The target was the MSC_0621 family F1-like ATPase epsilon subunit from Metamycoplasma equirhinis.

Target sequence: MAKDNLEININFNKDSSLNIISGSLFAYFPETGWEKLANDSLYNFHHGVIKAIDLIAKKEFYLILKNATVEIINNIVSINSFTDKIIYKKVVKKVDLKKEIKLINEKIQNLELLKNIGMQMPQYLELENLKLEYEQLQFIQNLNLEREEQYE

Starting minibinder sequence: MVYIAIVEYIDEYGRVIARVALIGDDLEELRRLARIELARAANAVGAAADPDHPVIVRRMQLRAADPDEVEPWRREPNARRYTRDVSN

Here is the predicted structure of the unmutated complex.
């Protein structure tokens, strides 16, 4: 029985949102793994993964968030992120993104070389975005995540 | 009641490399100060122990302050308490 159930409200880009009436939240930390997020806490993630358990729907899902703030006050969670709403699920089959990761890493290495001769602000922003994309692919592969399909 | 909000700066390896303690008896004001501390991205990078391992997460836990935390605060109520910690 989860006695410290959380009401969860998540705001994404483009006025997209996600609401869970009763659930649990976990954040992924590199050395310690999944840590349950507790009441009376605040977090700021540059780039991270959140696992959510919806206790009413009996579903577990994952979010990869950029520049996310998490506030948990009186068991009410408010999450704001500069991220599109993309829901991931954990799959049993191994997720292999080695080719994609290699390609993005090559782009990163090429831009890193430009630092030696001078880098303009647009190139610095491109490098930052590539690093975030690289990290996202690593999260997806390392955690065996698959984007939930949406039909049009 | 006196509360303490400990803001931890966490690097890409999951290590806490710095802590800022905020103490006060006004819970909403303490939360406001904590939000400001969590928004100090540029200053947080400058406070990092190793510039090659940037801070990727800041976390704040709020709790009632222990008696040994209250006494120093009563003497210097507006002082930020900062420690650099490279544990674990």
């Amino acid at each position: 029985m989860a006695k410290d159930n959380l009401e969860i409200n998540i705001n994404f880009n483009k006025d997209s949102s996600l609401n869970i009436i009763s659930g649990s939240l976990f954040a992924y930390f590199p050395e310690t793994g999944w840590e349950k997020l507790a009441n009376d806490s605040l977090y700021n993630f540059h780039h991270g993964v959140i696992k959510a358990i919806d206790l009413i729907a009996k579903k577990e899902f994952y979010l990869i968030l950029k520049n996310a703030t998490v506030e948990i006050i009186n068991n009410i969670v408010s999450i704001n992120s500069f991220t599109d709403k993309i829901i991931y699920k954990k799959v049993v089959k191994k997720v292999d993104l080695k080719k994609e990761i290699k390609l993005i890493n090559e782009k990163i290495q090429n831009l890193e070389l430009l630092k030696n001769i001078g880098m303009q602000m647009p190139q610095y922003l491109e490098l930052e975005n590539l690093k975030l994309e690289y990290e996202q692919l690593q999260f997806i592969q390392n955690l065996n995540l698959e984007r939930e399909e949406q039909y049009e | 009641m006196v509360y303490i909000a400990i803001v931890e700066y966490i690097d890409e390896y999951g290590r806490v490399i710095a802590r800022v303690a905020l103490i006060g008896d006004d819970l909403e004001e303490l939360r406001r100060l904590a939000r400001i501390e969590l928004a100090r991205a540029a200053n947080a990078v400058g406070a990092a122990a190793d510039p090659d391992h940037p801070v990727i997460v800041r976390r704040m836990q709020l709790r009632a302050a222990d008696p040994d935390e209250v006494e120093p605060w009563r003497r210097e109520p507006n002082a930020r308490r900062y420690t650099r910690d490279v544990s674990n």

All structures and binding outcomes here were predicted by computer, and none was measured.

## Candidate 1: L38V/R59M

The L38V/R59M variant was predicted to engage the target less strongly than its parent, the starting design. L38, in the binder's first helix, had rested against target L42. R59, in its third strand, had formed a salt bridge with target E35 and lain against Y43. Valine is shorter than leucine and methionine lacks arginine's charge, so either change could have been responsible. The variant could not be placed reliably on the target.

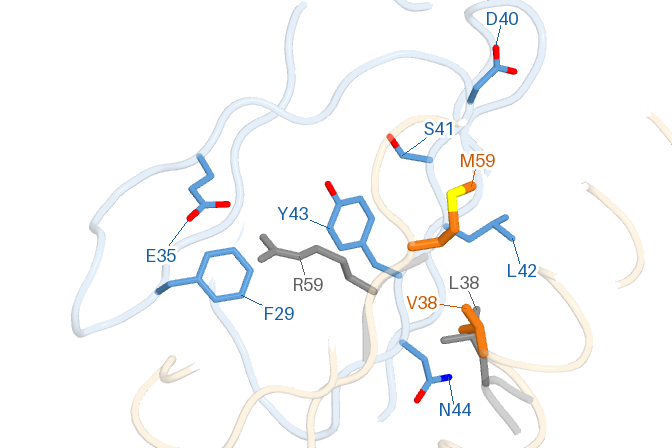
L38V/R59M with target E35, L42 and Y43, showing old side chains in gray, new ones in orange and target residues in blue. Here and below, any dashes link polar atoms that lie close in one sampled model; the discussion ignores those that don't recur across predictions.

## Candidate 2: L38A

L38A brought a large loss in predicted affinity and left no dependable model of the complex. As a single change, it showed that binder position 38 mattered in its own right. Alanine's methyl group was probably too short to replace leucine's hydrophobic contact with target L42.

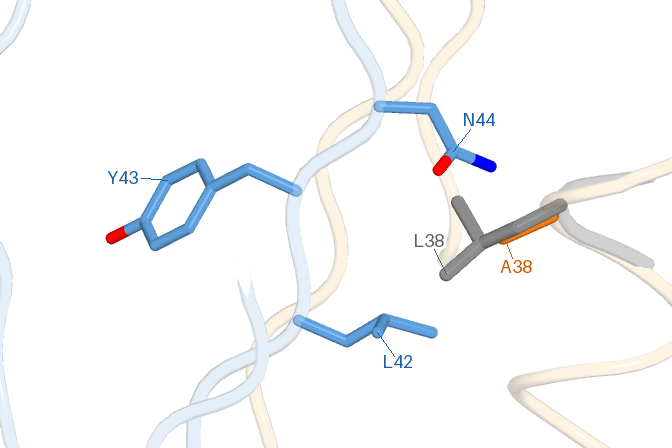
L38A with target L42, Y43 and N44.

## Candidate 3: R31N/V57H

The modelled interface of R31N/V57H was far worse than the parent's. On the binder's first helix, R31 had paired with target D40 and touched I73, while V57 on the third strand had met target F29 and F45. Asparagine lacks arginine's charge and reach, and histidine brings a polar ring to a hydrophobic patch. Both were plausible costs, but the new contacts could not be established.

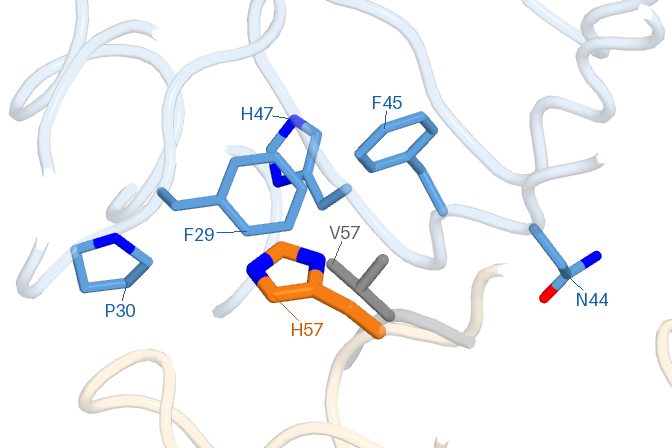
V57H, laid onto the earlier design's pose, with target F29, P30 and F45.

## Candidate 4: I17L/R58Q

With I17L/R58Q, the binder was expected to bind better. Position 17, in its second strand, had no consistent target contact with either side chain. In the third strand, Q58 kept both the backbone pairing and the additional hydrogen bond with target N44, but lost arginine's packing against it.

Elsewhere, a backbone hydrogen bond appeared between binder L38 and target N44, and binder M60 met target S41. Binder R35 lost its packing against target E71 but kept their salt bridge. The smaller glutamine may have let the surfaces settle together, although neither change was tested alone. This candidate became the parent.

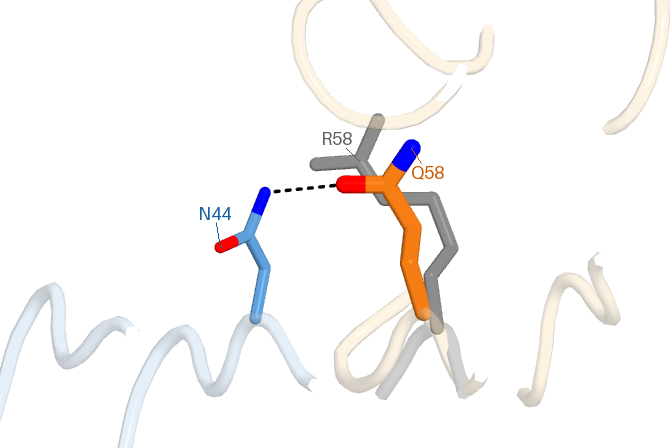
R58Q with target N44.

## Candidate 5: I10F/D11E

I10F/D11E was predicted to be strongly destabilizing for binding, and its position on the target was uncertain. In the binder's first strand, I10 had only grazed target F29, and D11 had no regular partner on the target. The larger side chains may have crowded the interface or disturbed the strand, but such sparse contacts did not explain the loss.

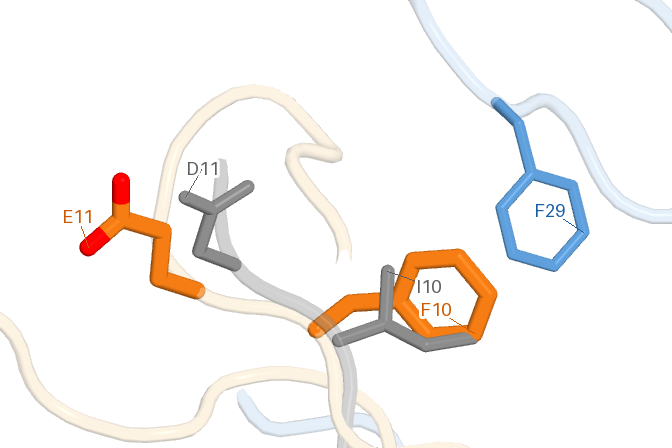
I10F/D11E with target F29.

## Candidate 6: Y13F/Q61R

Y13F/Q61R helped predicted binding. Binder Y13, in a loop, had brushed target P30 and E31, and F13 kept only the faint contact with E31. In the binder's third strand, Q61 had lightly touched target D40, S41 and Y43, whereas R61 formed a salt bridge with E35. A second arginine on this acidic residue, alongside binder R59, was the likelier source of the gain, though it was not isolated. Both changes passed into the new parent.

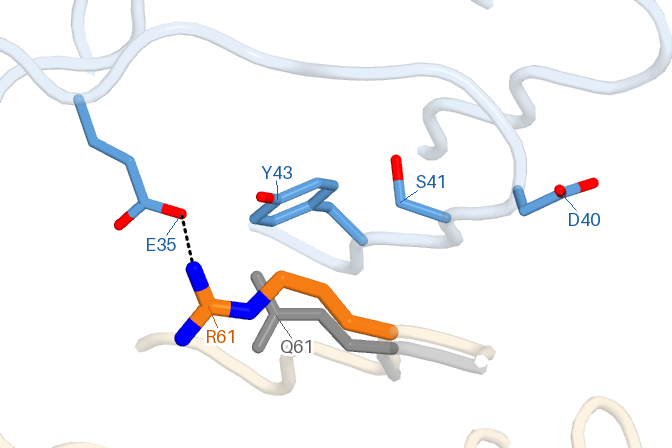
Q61R with target E35, D40, S41 and Y43.

## Candidate 7: R35H/R59F

The R35H/R59F variant engaged the target far less strongly than the parent in the prediction, with no trustworthy bound arrangement. The binder's helical R35 had formed a salt bridge with target E71, and R59 another with E35. Histidine is shorter and mostly uncharged at neutral pH, and phenylalanine has no charge, so both pairings were probably forfeited.

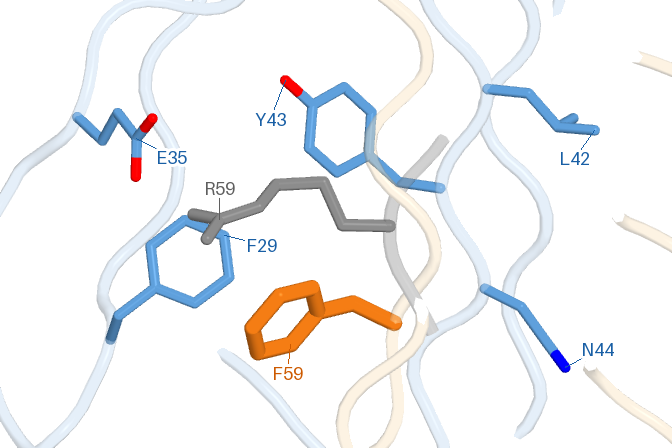
R59F with target E35 and Y43.

## Candidate 8: Q58L

Q58L gave a loss in computed affinity. Binder L58 preserved the backbone pairing with target N44 and lay against that residue, but the additional hydrogen bond disappeared. Arginine and glutamine had both supplied this bond, suggesting that the amide of N44 was better served by a polar partner than by nonpolar contact.

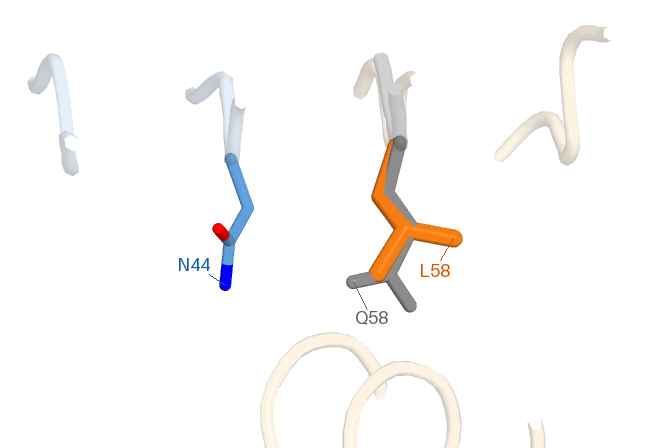
Q58L with target N44.

## Candidate 9: R31G/L38G

The predicted interface of R31G/L38G was much poorer than the parent's, and no clear docking emerged. The changes removed the binder side chain that reached target D40 and I73, and the one that by now lay across target L42, Y43 and N44. Glycine also tends to destabilize helices, so two in the same helix may have compounded the damage.

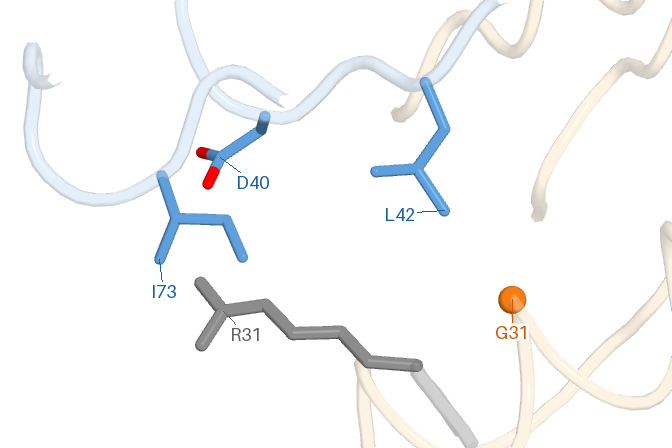
R31G, laid onto the earlier design's pose, with target D40, L42 and I73.

## Candidate 10: F13H

With F13H, the binder was expected to bind about as well as before. Histidine made fuller contact with target E31 than phenylalanine had, but this loop contact apparently contributed little. The parent kept F13.

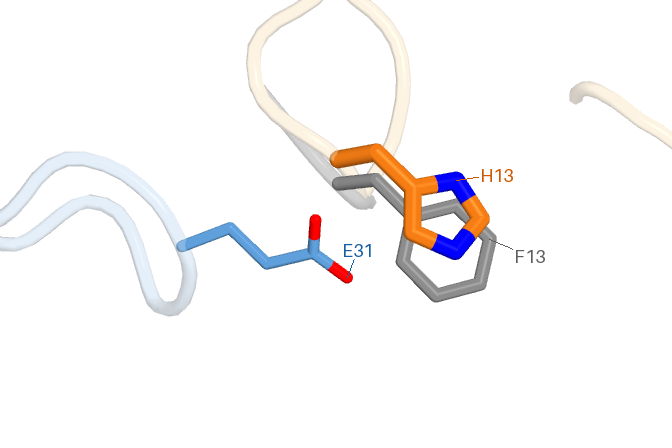
F13H with target E31.

## Candidate 11: I56T

I56T was computed to be stabilizing for binding. Both side chains allowed the same backbone hydrogen bond between the binder's third strand and target H46, so the contacts did not explain the gain. Threonine keeps the branched shape that suits a strand, and being smaller and more polar it may have been better accommodated at this end of the pairing. This candidate became the parent.

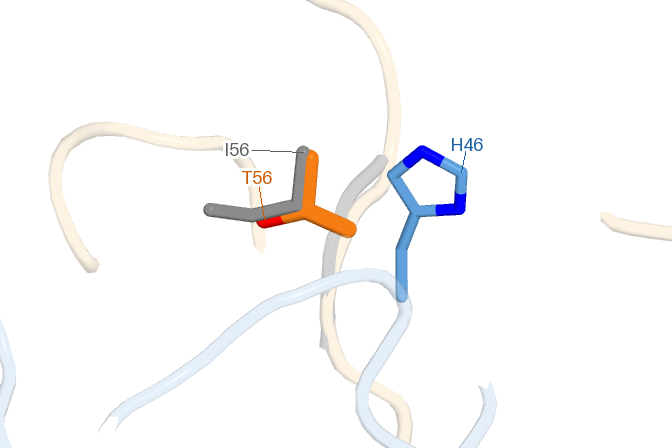
I56T with target H46.

## Candidate 12: I10L

I10L was essentially neutral for predicted binding. Leucine sat more firmly against target F29, and binder R15 gained a salt bridge with target E31. However, binder R31, M60 and L62 lost their packing against target I73, S41 and D40, respectively. These shifts may have cancelled out, and the change was not kept.

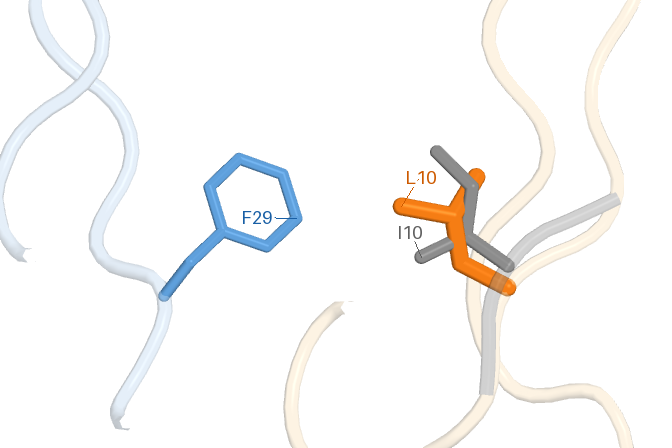
I10L with target F29.

## Candidate 13: A44P

The A44P variant was predicted to engage the target about as strongly as the parent. Neither alanine nor proline in this binder loop made lasting contact with the target. The loop seemed to tolerate the more rigid residue, and the loss of contact between binder M60 and target S41 had no evident cost. The parent was retained.

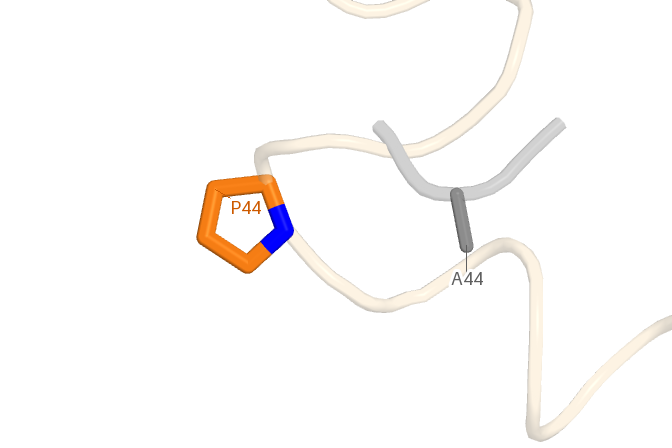
A44P, with the old binder laid onto the new pose and no target residue close enough to be drawn.

## Candidate 14: R59Y

R59Y caused a steep loss in predicted affinity, leaving the binding geometry unresolved. Binder R59 had lain against target E35 and Y43 while pairing with the charge of E35. Tyrosine offered a ring and a hydroxyl but no positive charge. This single change showed that position 59 mattered even with R61 present, and suggested that the methionine and phenylalanine tried there had also been costly.

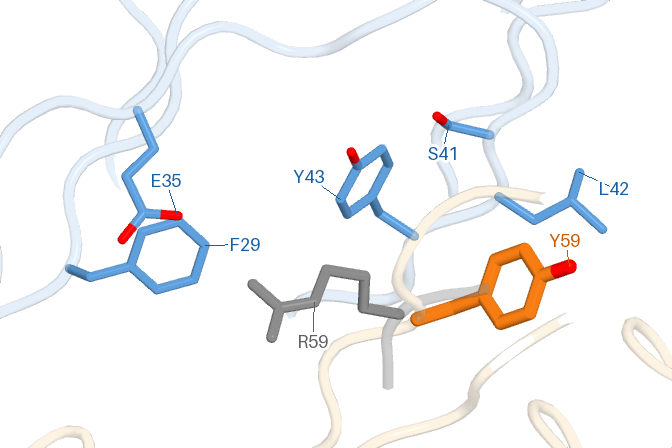
R59Y with target E35 and Y43.

## Candidate 15: I10L/L27K

The modelled interface of I10L/L27K was about equal to the parent's. Binder L10 again settled against target F29. In the binder's first helix, L27 had made no sustained target contact, whereas K27 formed a salt bridge with target D40. Binder M60 lost its contact with target S41. The added contacts gave no net advantage, and neither change was kept.

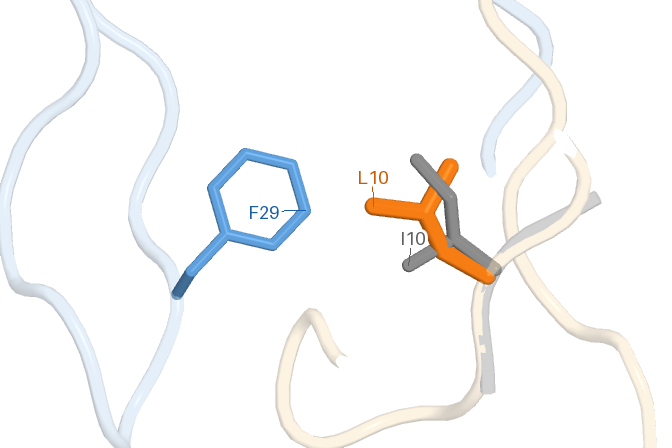
I10L with target F29.

## Candidate 16: E12R/L27K

As for E12R/L27K, predicted binding stayed much as before. Binder loop position 12 only skimmed target P30 with either charge, and K27 again paired with target D40. Since binder R31 already served D40 in the parent, a second positive partner may have added little there. The parent was unchanged.

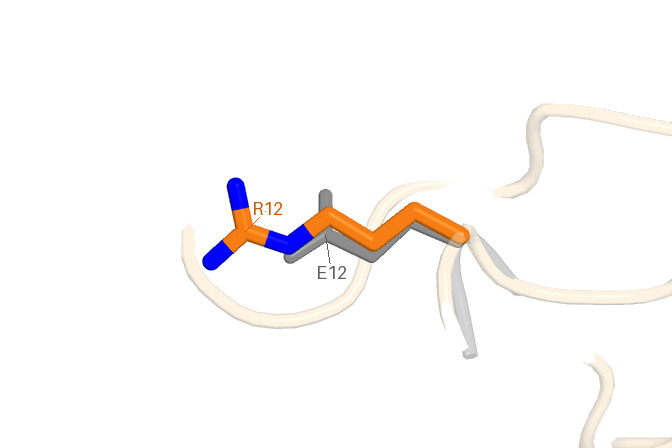
E12R, with no target residue close enough to be drawn.

## Candidate 17: R31T/V57Y

R31T/V57Y was predicted to be severely destabilizing for binding. Binder T31 lost the salt bridge with target D40 and scarcely reached I73. Binder Y57 kept contact with target F29 and F45, added P30 and hydrogen-bonded to E31, while binder Q58 gained packing against target N44.

However, binder R59 lost its salt bridge with target E35, and binder M60 its contact with S41. The bulky tyrosine may have shifted the strand, and the new contacts apparently could not offset two broken salt bridges. The share due to each change remained unknown.

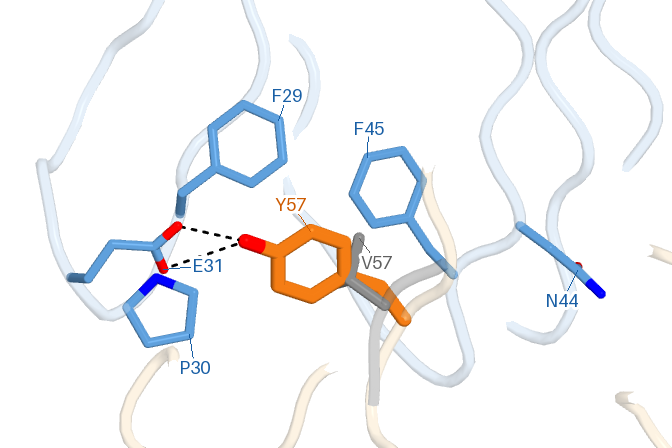
V57Y with target F29, P30, E31 and F45.

## Candidate 18: R59P/R61K

R59P/R61K greatly hindered predicted binding, and no credible complex was obtained. The changes replaced both binder arginines paired with target E35. Lysine kept a positive charge, but proline has neither charge nor a backbone NH and probably distorted the strand. The effect of R61K alone could not be judged.

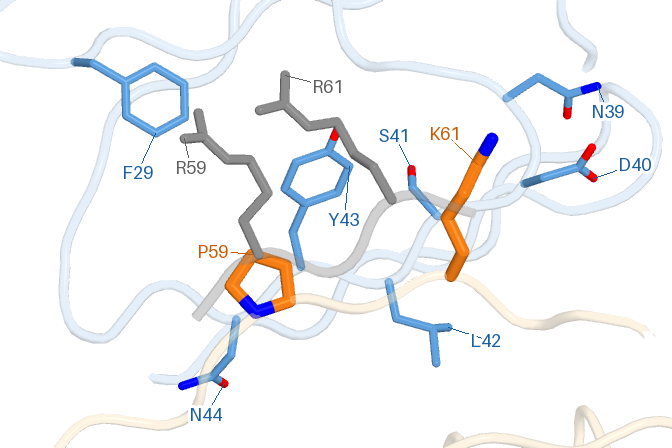
R59P/R61K with target S41, L42 and Y43.

## The final design

The best design was candidate 11, carrying Y13F, I17L, I56T, R58Q and Q61R. Its interface was modelled with confidence, and its predicted binding was far better than that of the starting design.

Final sequence: MVYIAIVEYIDEFGRVLARVALIGDDLEELRRLARIELARAANAVGAAADPDHPVTVQRMRLRAADPDEVEPWRREPNARRYTRDVSN

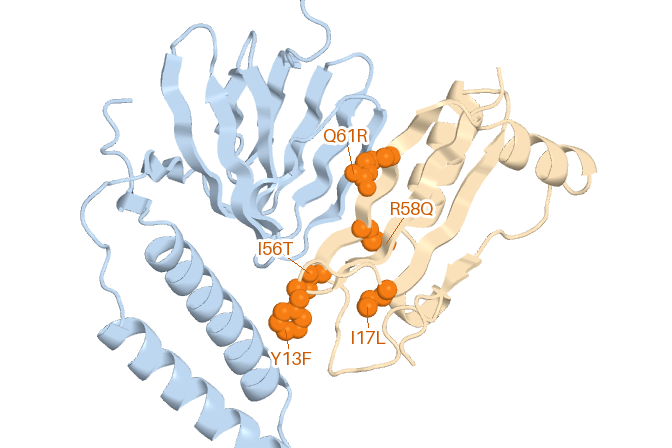
The final complex, with the target in pale blue, the binder in pale orange and side chains that differ from the start as orange spheres.

The predictions favored a binder strand running alongside the target's, with backbone hydrogen bonds from binder positions 56, 58, 60 and 62 to target H46, N44, L42 and D40. Along it, they favored threonine over isoleucine at 56 and a hydrogen-bonding side chain such as glutamine at 58. The best design covered target F29 and F45 with the compact V57, and target L42 with L38 and M60. Its arginines matched the acidic residues: binder R31 with target D40, R35 with E71, and both R59 and R61 with E35.

The clearest changes to avoid, each tested alone, were shrinking binder L38 to alanine, replacing R59 with tyrosine and making position 58 nonpolar with leucine. Replacements of R31, R35 or V57, and phenylalanine at 10, also accompanied large predicted losses, but only alongside other changes. Extra contacts from binder positions 10, 13 and 27 brought no predicted gain, so the advantage lay in preserving the paired strand and the hydrophobic and charged contacts around it.